The surface we're looking at belongs to 3-hydroxybutyryl-CoA dehydratase from Persicobacter. It is a strand of alternating aromatic and acidic residues, with loops and short stretches of helix nearby, and our binder, a nanobody, was modelled lying across it. All the structures and outcomes here were computed, not measured at the bench.

The target: MILKVGDRYEYDFSISQEEVNEFAKITGDTNPVHVDPEFAKTSEFGRTVIHGVFGLSIISRVMGTQWPGEGSLYLGQNIEFKGPMYPGDMYRIELEVKRVIGRLHIAVVETNIRHIETDQLVVKGEAKAMNKKTFVS

The starting nanobody: QVQLVESGGGLVQAGGSLRLSCAASGSLGRINSMGWYRQAPGKQRELVATILENGTTGYADSVKGRFTISRDNAKNTVYLQMNSLKPEDTAVYYCRHLVPTRYRSETYWGQGTQVTVSS

Predicted complex (target, then binder):
């Protein structure tokens, strides 16, 4: 598989409250806005929110296991959180190859997440990845 | 190569029910999400319902509590049970499958099935 500038990939996902709680436990980020529904109910969000970096971890999983997949090295990431993500809601990862440095096997990949029902952009980002099989031109 | 074919549309009185189905004509591999969209004349196509591989569902506000999406993974088929139909539900209904492969994600659309709800 060879990827070129303009190639795109989409993947739909949701994250349950149970998964958010496990992420909080593993990482130690137990901010009550993520794990305490009564606290979150009084927050500006009105409900619990997913850790922003958990969304990034799903991007990492998709890039590492699916597209480009095997052989990928995740070199860097710029990310802006444009809105909250909520447990149980449905989101779409939108990837697009923006630049390829074939001699280095490196690409710059746009990495966005969009709320499916509202069409709201919630994550805007750009990854740098290496893959000797897919980034060759 | 793969076609999605919707069925189950038709004319129904307000308050009635219809069940839409959408089947694939070939092998798709793993389908990440299946969904229903609709388009009334002169309007943009809008989301109705979506279902993920793990069974998680999402619905447009206008149909919550009245419509139920489900999927049969063995048949690569998605269903939309539409209850308590209203004239505002009149539209062409399209199914959509998102199929991520090793090389790219493919979006498949059906050709549509007409649903008409008379008052």
């Amino acid at each position: 598989m060879i990827l070129k500038v303009g190639d795109r990939y989409e993947y739909d996902f949701s994250i349950s409250q149970e998964e958010v709680n496990e992420f909080a436990k593993i990482t130690g980020d137990t901010n009550p806005v993520h794990v305490d529904p009564e606290f979150a109910k009084t927050s500006e969000f009105g409900r619990t929110v997913i850790h922003g970096v958990f969304g990034l971890s799903i991007i990492s999983r998709v890039m590492g296991t699916q597209w480009p997949g095997e052989g990928s090295l995740y070199l860097g990431q710029n990310i802006e959180f444009k809105g909250p993500m909520y447990p149980g809601d449905m989101y779409r990862i939108e990837l697009e190859v923006k630049r390829v440095i074939g001699r280095l096997h490196i690409a710059v990949v746009e990495t966005n997440i969009r709320h499916i029902e509202t069409d709201q952009l919630v994550v805007k980002g750009e990854a740098k990845a290496m893959n000797k099989k897919t980034f060759v031109s | 190569q793969v076609q999605l074919v919707e069925s189950g549309g038709g004319l129904v009185q307000a308050g009635g029910s219809l069940r839409l189905s959408c089947a694939a004509s070939g092998s798709l591999g793993r389908i990440n999400s299946m969904g229903w969209y609709r388009q009334a004349p002169g309007k943009q196509r809008e989301l109705v319902a979506t279902i993920l591989e793990n069974g998680t569902t999402g619905y447009a506000d206008s149909v919550k509590g009245r419509f139920t999406i489900s999927r049969d993974n063995a048949k690569n088929t998605v269903y939309l049970q539409m209850n308590s139909l209203k004239p505002e539900d009149t539209a062409v209904y399209y199914c959509r499958h998102l199929v991520p492969t090793r090389y790219r994600s493919e979006t498949y659309w059906g050709q549509g099935t007409q649903v008409t709800v008379s008052s």

I number each chain sequentially, without an antibody scheme. The binder's CDR1 and CDR3 met the target strand between Tyr9 and Asp12, CDR2 reached on to target Met90, and framework Leu47 rested against target Ile116 and Glu117. Each round edited the best binder so far, which I call the parent.

Round one changed Pro100 to Val, Thr101 to Trp, Arg102 to Asn and Tyr103 to Leu, all in CDR3. In the prediction, this variant engaged the target about as strongly as the parent did. Leu103 kept the backbone hydrogen bond to target Trp67 and spread onto target Pro68 and Thr134, but Val100 lost target Tyr11, and position 101 lost its backbone bond to target Tyr9. Gains and losses may have cancelled, and the parent stayed.

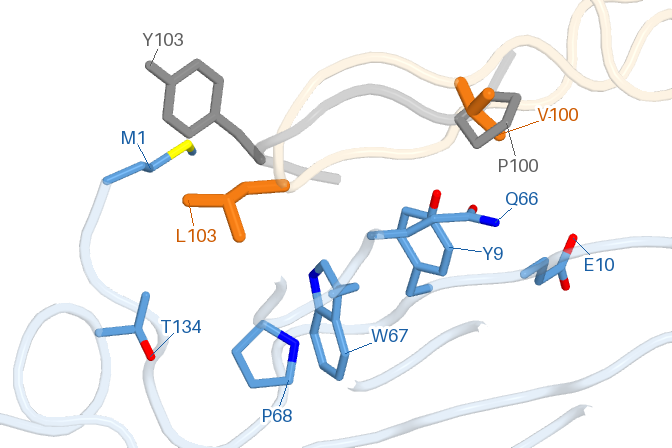
Tyr103 to Leu and Pro100 to Val are shown with old side chains gray, new ones orange, and target residues, including Tyr9 and Trp67, blue. Only one of the repeated predictions is pictured each time, with dashes for its possible hydrogen bonds; the text goes by what most predictions agree on, which may be fewer bonds.

Round two paired Ser33 to Arg in CDR1 with Arg104 to Met in CDR3. The variant was predicted to bind far less avidly than the parent. Ser33 had hydrogen-bonded to target Asp12, while Arg104 had only grazed the surface. Arginine beside aspartate sounds attractive, but it may not fit where a serine sat. The variant could not be placed reliably, so that remained a guess.

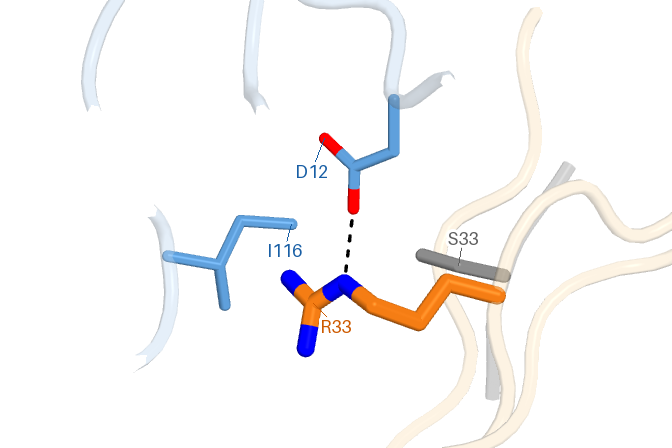
Ser33 to Arg is shown with target Asp12 and Ile116.

Round three combined Ser33 to Arg, Gly58 to Ser, Tyr103 to Phe and Ser105 to Thr. Computed affinity, with the parent as reference, decreased sharply. No dependable complex emerged. Arg33 was again a suspect, but so was Thr105, which added a branch where the serine had hydrogen-bonded to the backbone of target Glu10.

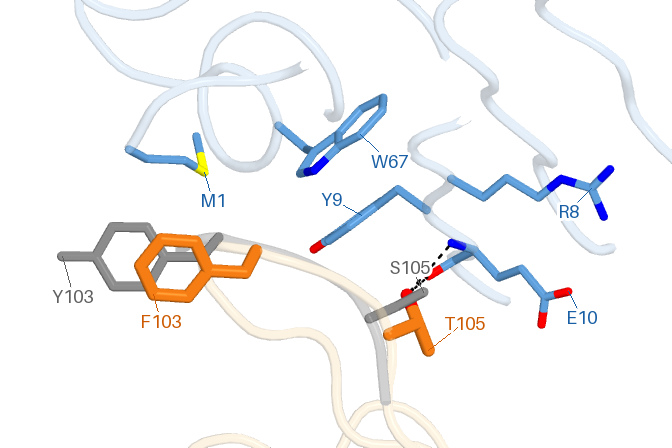
Ser105 to Thr and Tyr103 to Phe appear with target Met1, Tyr9, Glu10 and Trp67.

Round four brought Leu52 to Met, Arg96 to His, Arg104 to Lys and Ser105 to Arg. I'd call that set a heavy loser for predicted binding. In the parent, CDR3's Arg96 formed a salt bridge with target Glu10, which a shorter, mostly neutral histidine would struggle to replace. With no trustworthy structure, though, I couldn't separate the four edits.

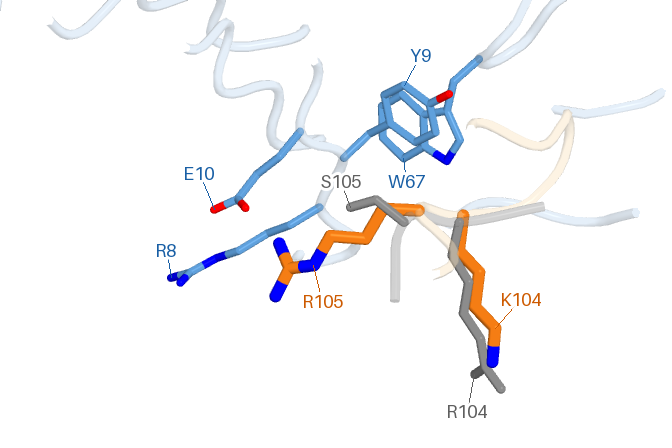
Ser105 to Arg and Arg104 to Lys appear with target Arg8, Tyr9, Glu10 and Trp67.

Round five changed only Asn32 to Gln, in CDR1. For this variant, predicted affinity fell relative to the parent. The longer amide still lay against target Tyr11 and Asp12 and bonded to the latter's backbone. Elsewhere, binder Arg96 gained a salt bridge to target Asp12, and binder Leu52 left target Ser14. These contacts didn't explain the drop.

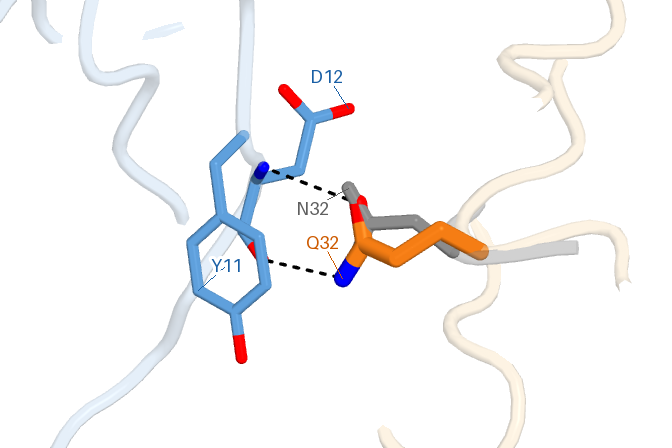
Asn32 to Gln is shown beside target Tyr11 and Asp12.

Round six took Arg96 to Pro. As modelled, the variant engaged the target far less strongly than the parent did, and its position was uncertain. Proline cannot make the salt bridge to target Glu10, and its ring may also have distorted the base of CDR3.

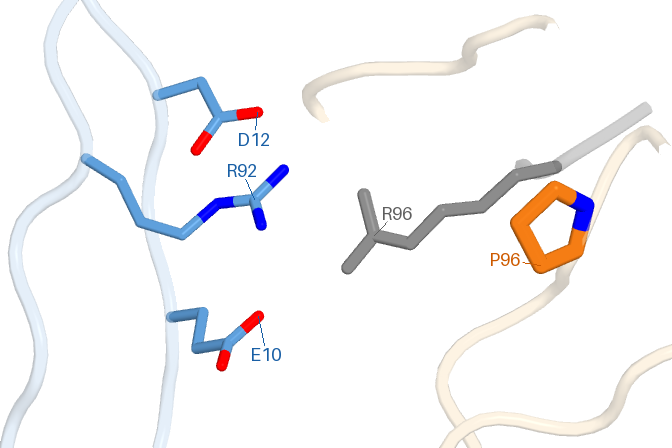
Arg96 to Pro is shown with target Glu10, Asp12 and Arg92.

Round seven changed Thr50 to Ser and Gly58 to Asp, both in CDR2. The variant was expected to bind much less avidly than the parent. Thr50 had rested on target Met90, and Gly58 had skimmed target Glu117. Losing a methyl group or setting acid beside acid could each have hurt, but there was no credible complex to check.

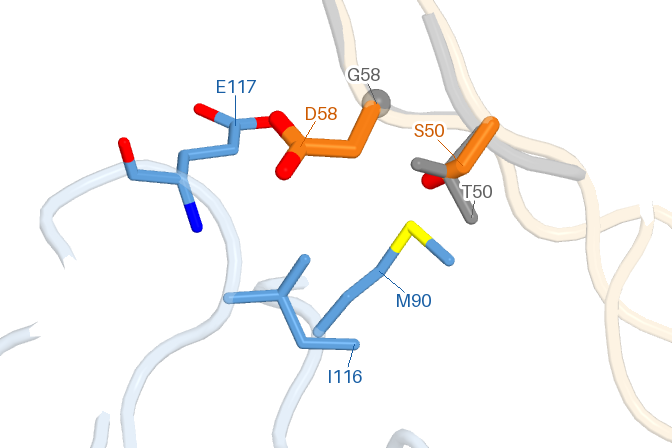
Gly58 to Asp and Thr50 to Ser are laid onto the parent's pose, beside target Met90, Ile116 and Glu117.

Round eight took Leu52 to Phe, in CDR2. Following this edit, modelled affinity decreased against the parent. The ring touched target Asp12, Phe13, Ser14 and Met90, just as leucine had, but binder Thr50 lost its contact with that methionine. Perhaps the extra bulk shifted the fit in a way that new polar contacts elsewhere couldn't repay.

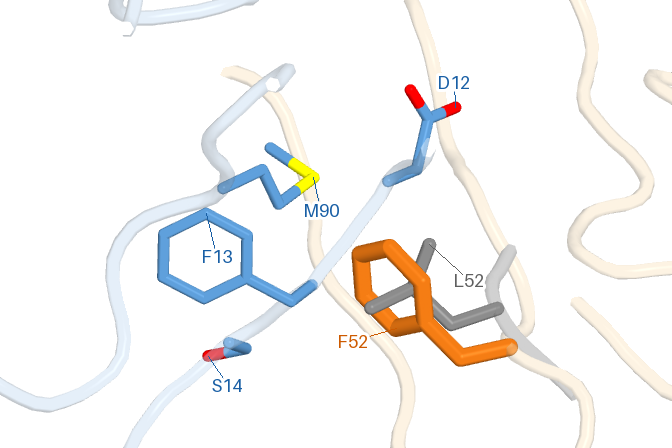
Leu52 to Phe appears among target Asp12, Phe13, Ser14 and Met90.

Round nine was Ser105 to Tyr alone. I'd call it a big loser for computed binding. The serine had sat against target Tyr9 and Glu10, close enough to bond to the strand's backbone. The variant found no convincing placement, plausibly because an aromatic ring had no room there.

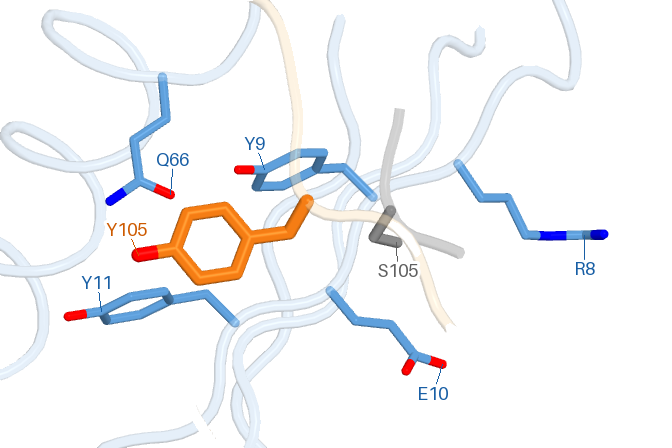
Ser105 to Tyr is shown with target Tyr9, Glu10 and Tyr11.

Round ten joined Leu52 to Asn with Pro100 to Tyr. For this pair, predicted affinity fell far below the parent's. Polar Asn52 kept target Met90 but let go of the strand, while Tyr100 traded target Tyr9 for Gln66. A looser hold on the strand seemed the likely cause, despite a new salt bridge from binder Lys64 to target Glu117.

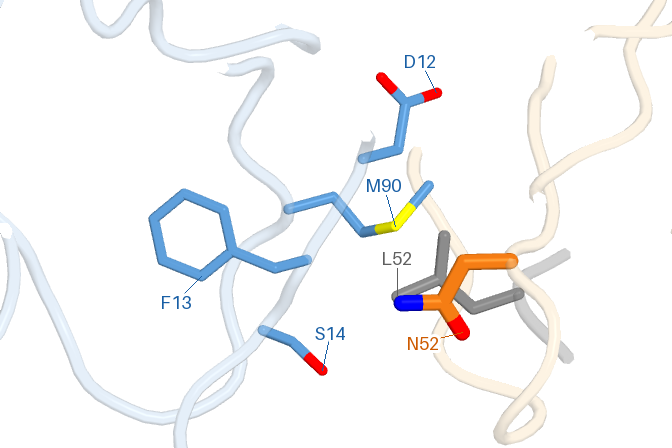
Leu52 to Asn appears with target Asp12, Phe13, Ser14 and Met90.

Round eleven, still working from the starting design, took Thr56 to Arg in CDR2. In the model, this variant engaged the target more strongly than the parent did. Threonine had hardly reached the surface. Arginine hydrogen-bonded to the backbone of target Ser14 and formed a salt bridge with Glu19, on a target helix. Its length and charge apparently recruited an unused acid, and this variant became the parent.

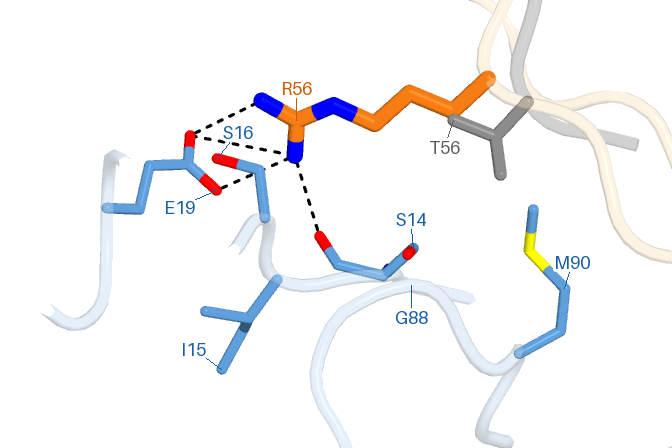
Thr56 to Arg is shown with target Ser14, Glu19 and Met90.

Round twelve changed Ile31 to Val, Asn32 to Gln, Asn54 to Asp and Pro100 to Leu. The variant was predicted to bind more avidly than the parent. Binder positions 31 and 54 made no lasting contact before or after, Gln32 kept the asparagine's contacts, and Leu100 covered target Tyr9 and Tyr11 as proline had. Leucine may suit those rings better, but no edit could be credited, and Gln32 alone had hurt earlier. All four were carried forward.

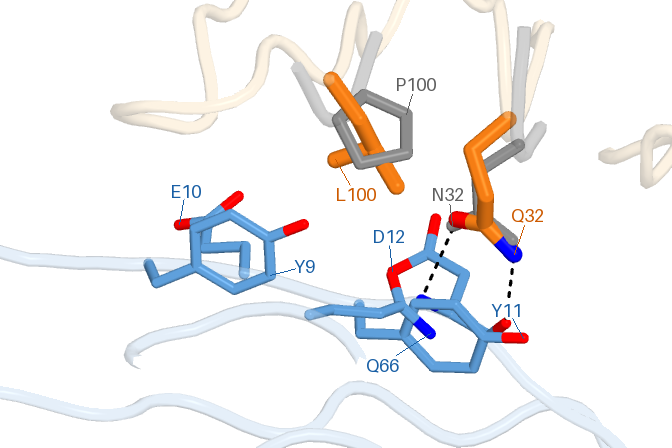
Asn32 to Gln and Pro100 to Leu appear with target Tyr9, Tyr11 and Asp12.

Round thirteen combined Arg30 to Pro, Tyr59 to Asn, Leu98 to Ile and Ser105 to Asn. Against the parent, computed affinity decreased steeply. Arg30 had been hydrogen-bonding to target Gln66, which proline's side chain cannot do, and Leu98 and Ser105 had both lain against target Glu10. The complex was too uncertain to show which mattered.

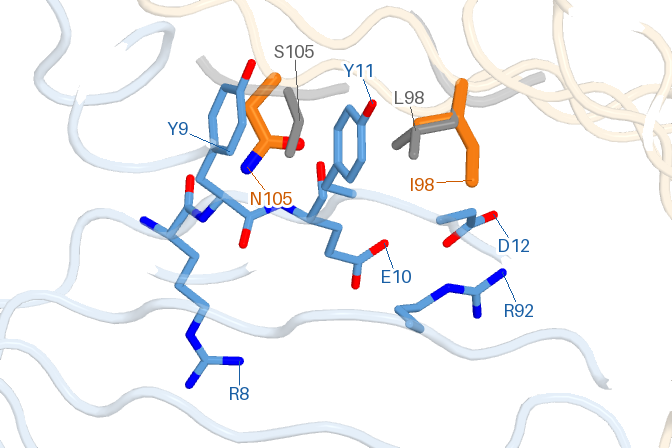
Ser105 to Asn and Leu98 to Ile are laid onto the parent's pose, along target Arg8 through Asp12.

Round fourteen changed Met34 to Thr in CDR1 and Thr101 to Tyr in CDR3. I'd call the pair a winner for predicted binding. Binder position 34 made no steady contact, and Tyr101 merely brushed target Tyr9, as threonine had. Binder Leu98 regained target Tyr11 and Asp12, however, and binder Asp61 left the like-charged target Glu117, giving up a backbone hydrogen bond too. The benefit may have been indirect, and both edits joined the parent.

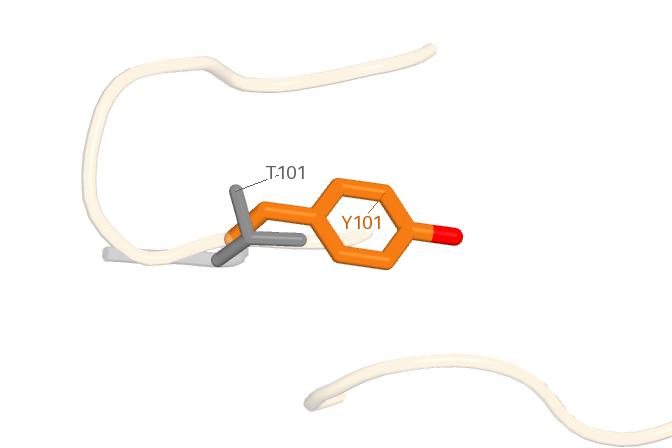
Thr101 to Tyr is shown with no target residue near enough to draw.

Round fifteen paired Gln32 to Met with Arg96 to Gln. For this variant, expected affinity fell relative to the parent. Met32 kept the packing but lost the hydrogen bond to target Asp12's backbone. Gln96 replaced a like-charge encounter with target Arg92 by a hydrogen bond, yet surrendered the salt bridge to target Glu10. The polar losses probably outweighed that relief.

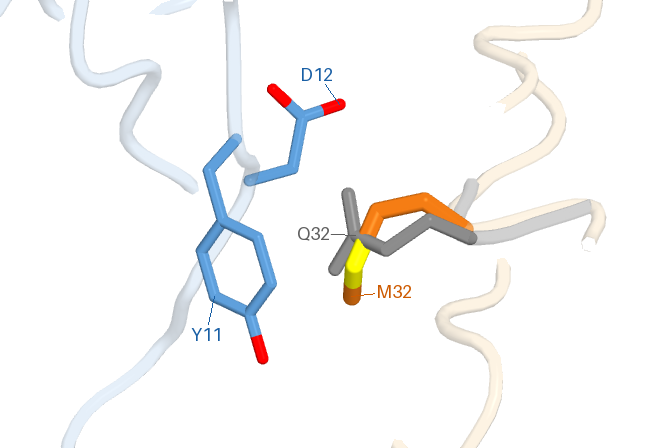
Gln32 to Met is shown beside target Tyr11 and Asp12.

Round sixteen took Leu52 to Ile. By prediction, the variant engaged the target about as strongly as the parent did. Isoleucine held target Asp12 and Phe13 while losing Met90, suggesting that a similarly sized aliphatic group against the strand was enough. The parent kept its leucine.

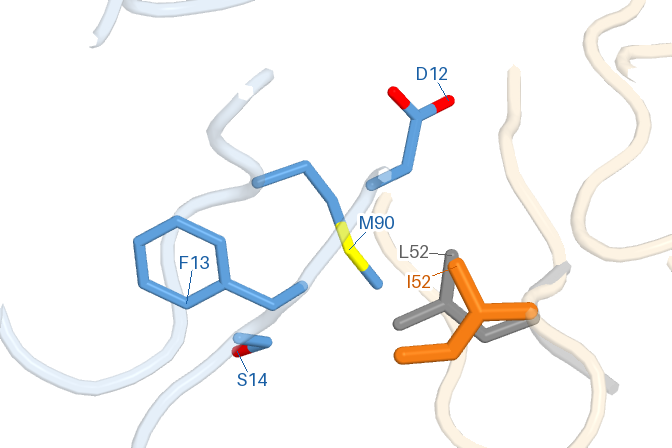
Leu52 to Ile appears with target Asp12, Phe13, Ser14 and Met90.

Round seventeen changed Thr57 to Ile and Ser105 to Asn. The variant was expected to bind far less avidly than the parent. Binder position 57 stayed marginal, and Asn105 preserved the bond to target Glu10's backbone. But binder Leu100 came off target Tyr9 and Tyr11, and binder Leu98 off target Asp12. The larger residue at 105 may have levered CDR3 away, though it wasn't tested alone.

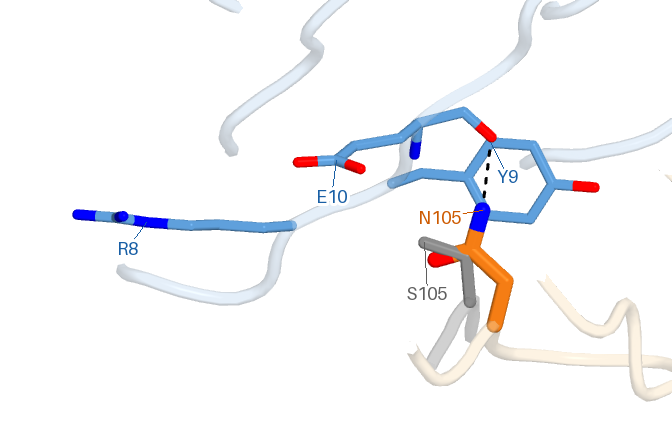
Ser105 to Asn is shown with target Arg8, Tyr9 and Glu10.

Round eighteen brought Arg56 to Lys, Tyr59 to Asn, Leu98 to Phe and Ser105 to Arg. Modelled affinity decreased greatly from the parent's, and no reliable arrangement appeared. Lysine kept the charge facing target Glu19, so I suspected the added bulk at binder positions 98 and 105, without being able to isolate it.

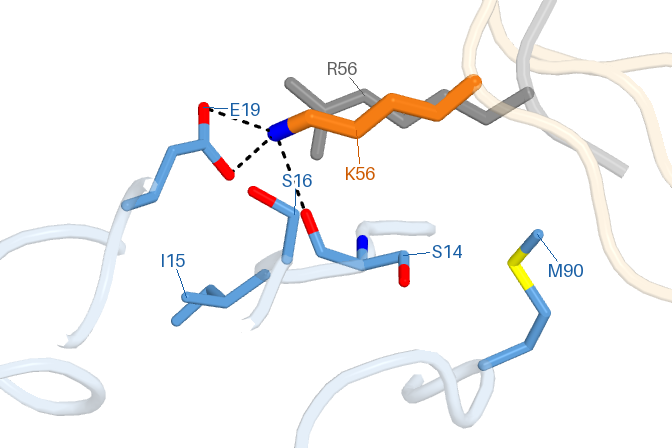
Arg56 to Lys is shown with target Ser14, Glu19 and Met90.

The best design overall came from round fourteen and was predicted to bind far better than the start. It carried Ile31 to Val, Asn32 to Gln, Met34 to Thr, Asn54 to Asp, Thr56 to Arg, Pro100 to Leu and Thr101 to Tyr.

Its sequence: QVQLVESGGGLVQAGGSLRLSCAASGSLGRVQSTGWYRQAPGKQRELVATILEDGRTGYADSVKGRFTISRDNAKNTVYLQMNSLKPEDTAVYYCRHLVLYRYRSETYWGQGTQVTVSS

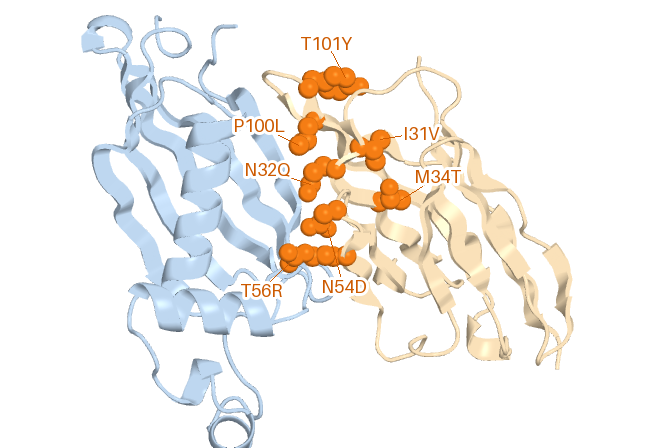
The whole final complex shows the target in pale blue, the binder in pale orange, and side chains changed from the start as orange spheres.

So what does this target want? The predictions favored a close fit along its strand from Tyr9 to Ser14, with aliphatic binder residues at 52, 98 and 100. They favored arginines at binder positions 56 and 96, facing target Glu19 and Glu10, and Arg56 was the only gain traced to a single edit. The best design also had a hydrogen-bonding amide at 32 and small serines at 33 and 105, while its Leu47, Thr50 and Tyr103 held the target's surrounding loops.

The predictions argued against phenylalanine at binder position 52, tyrosine at 105 and proline at 96. More broadly, every variant that replaced Arg96 or enlarged Ser33 or Ser105 fared worse, though usually alongside other edits. I would keep those residues, and look for added reach at the rim of the interface.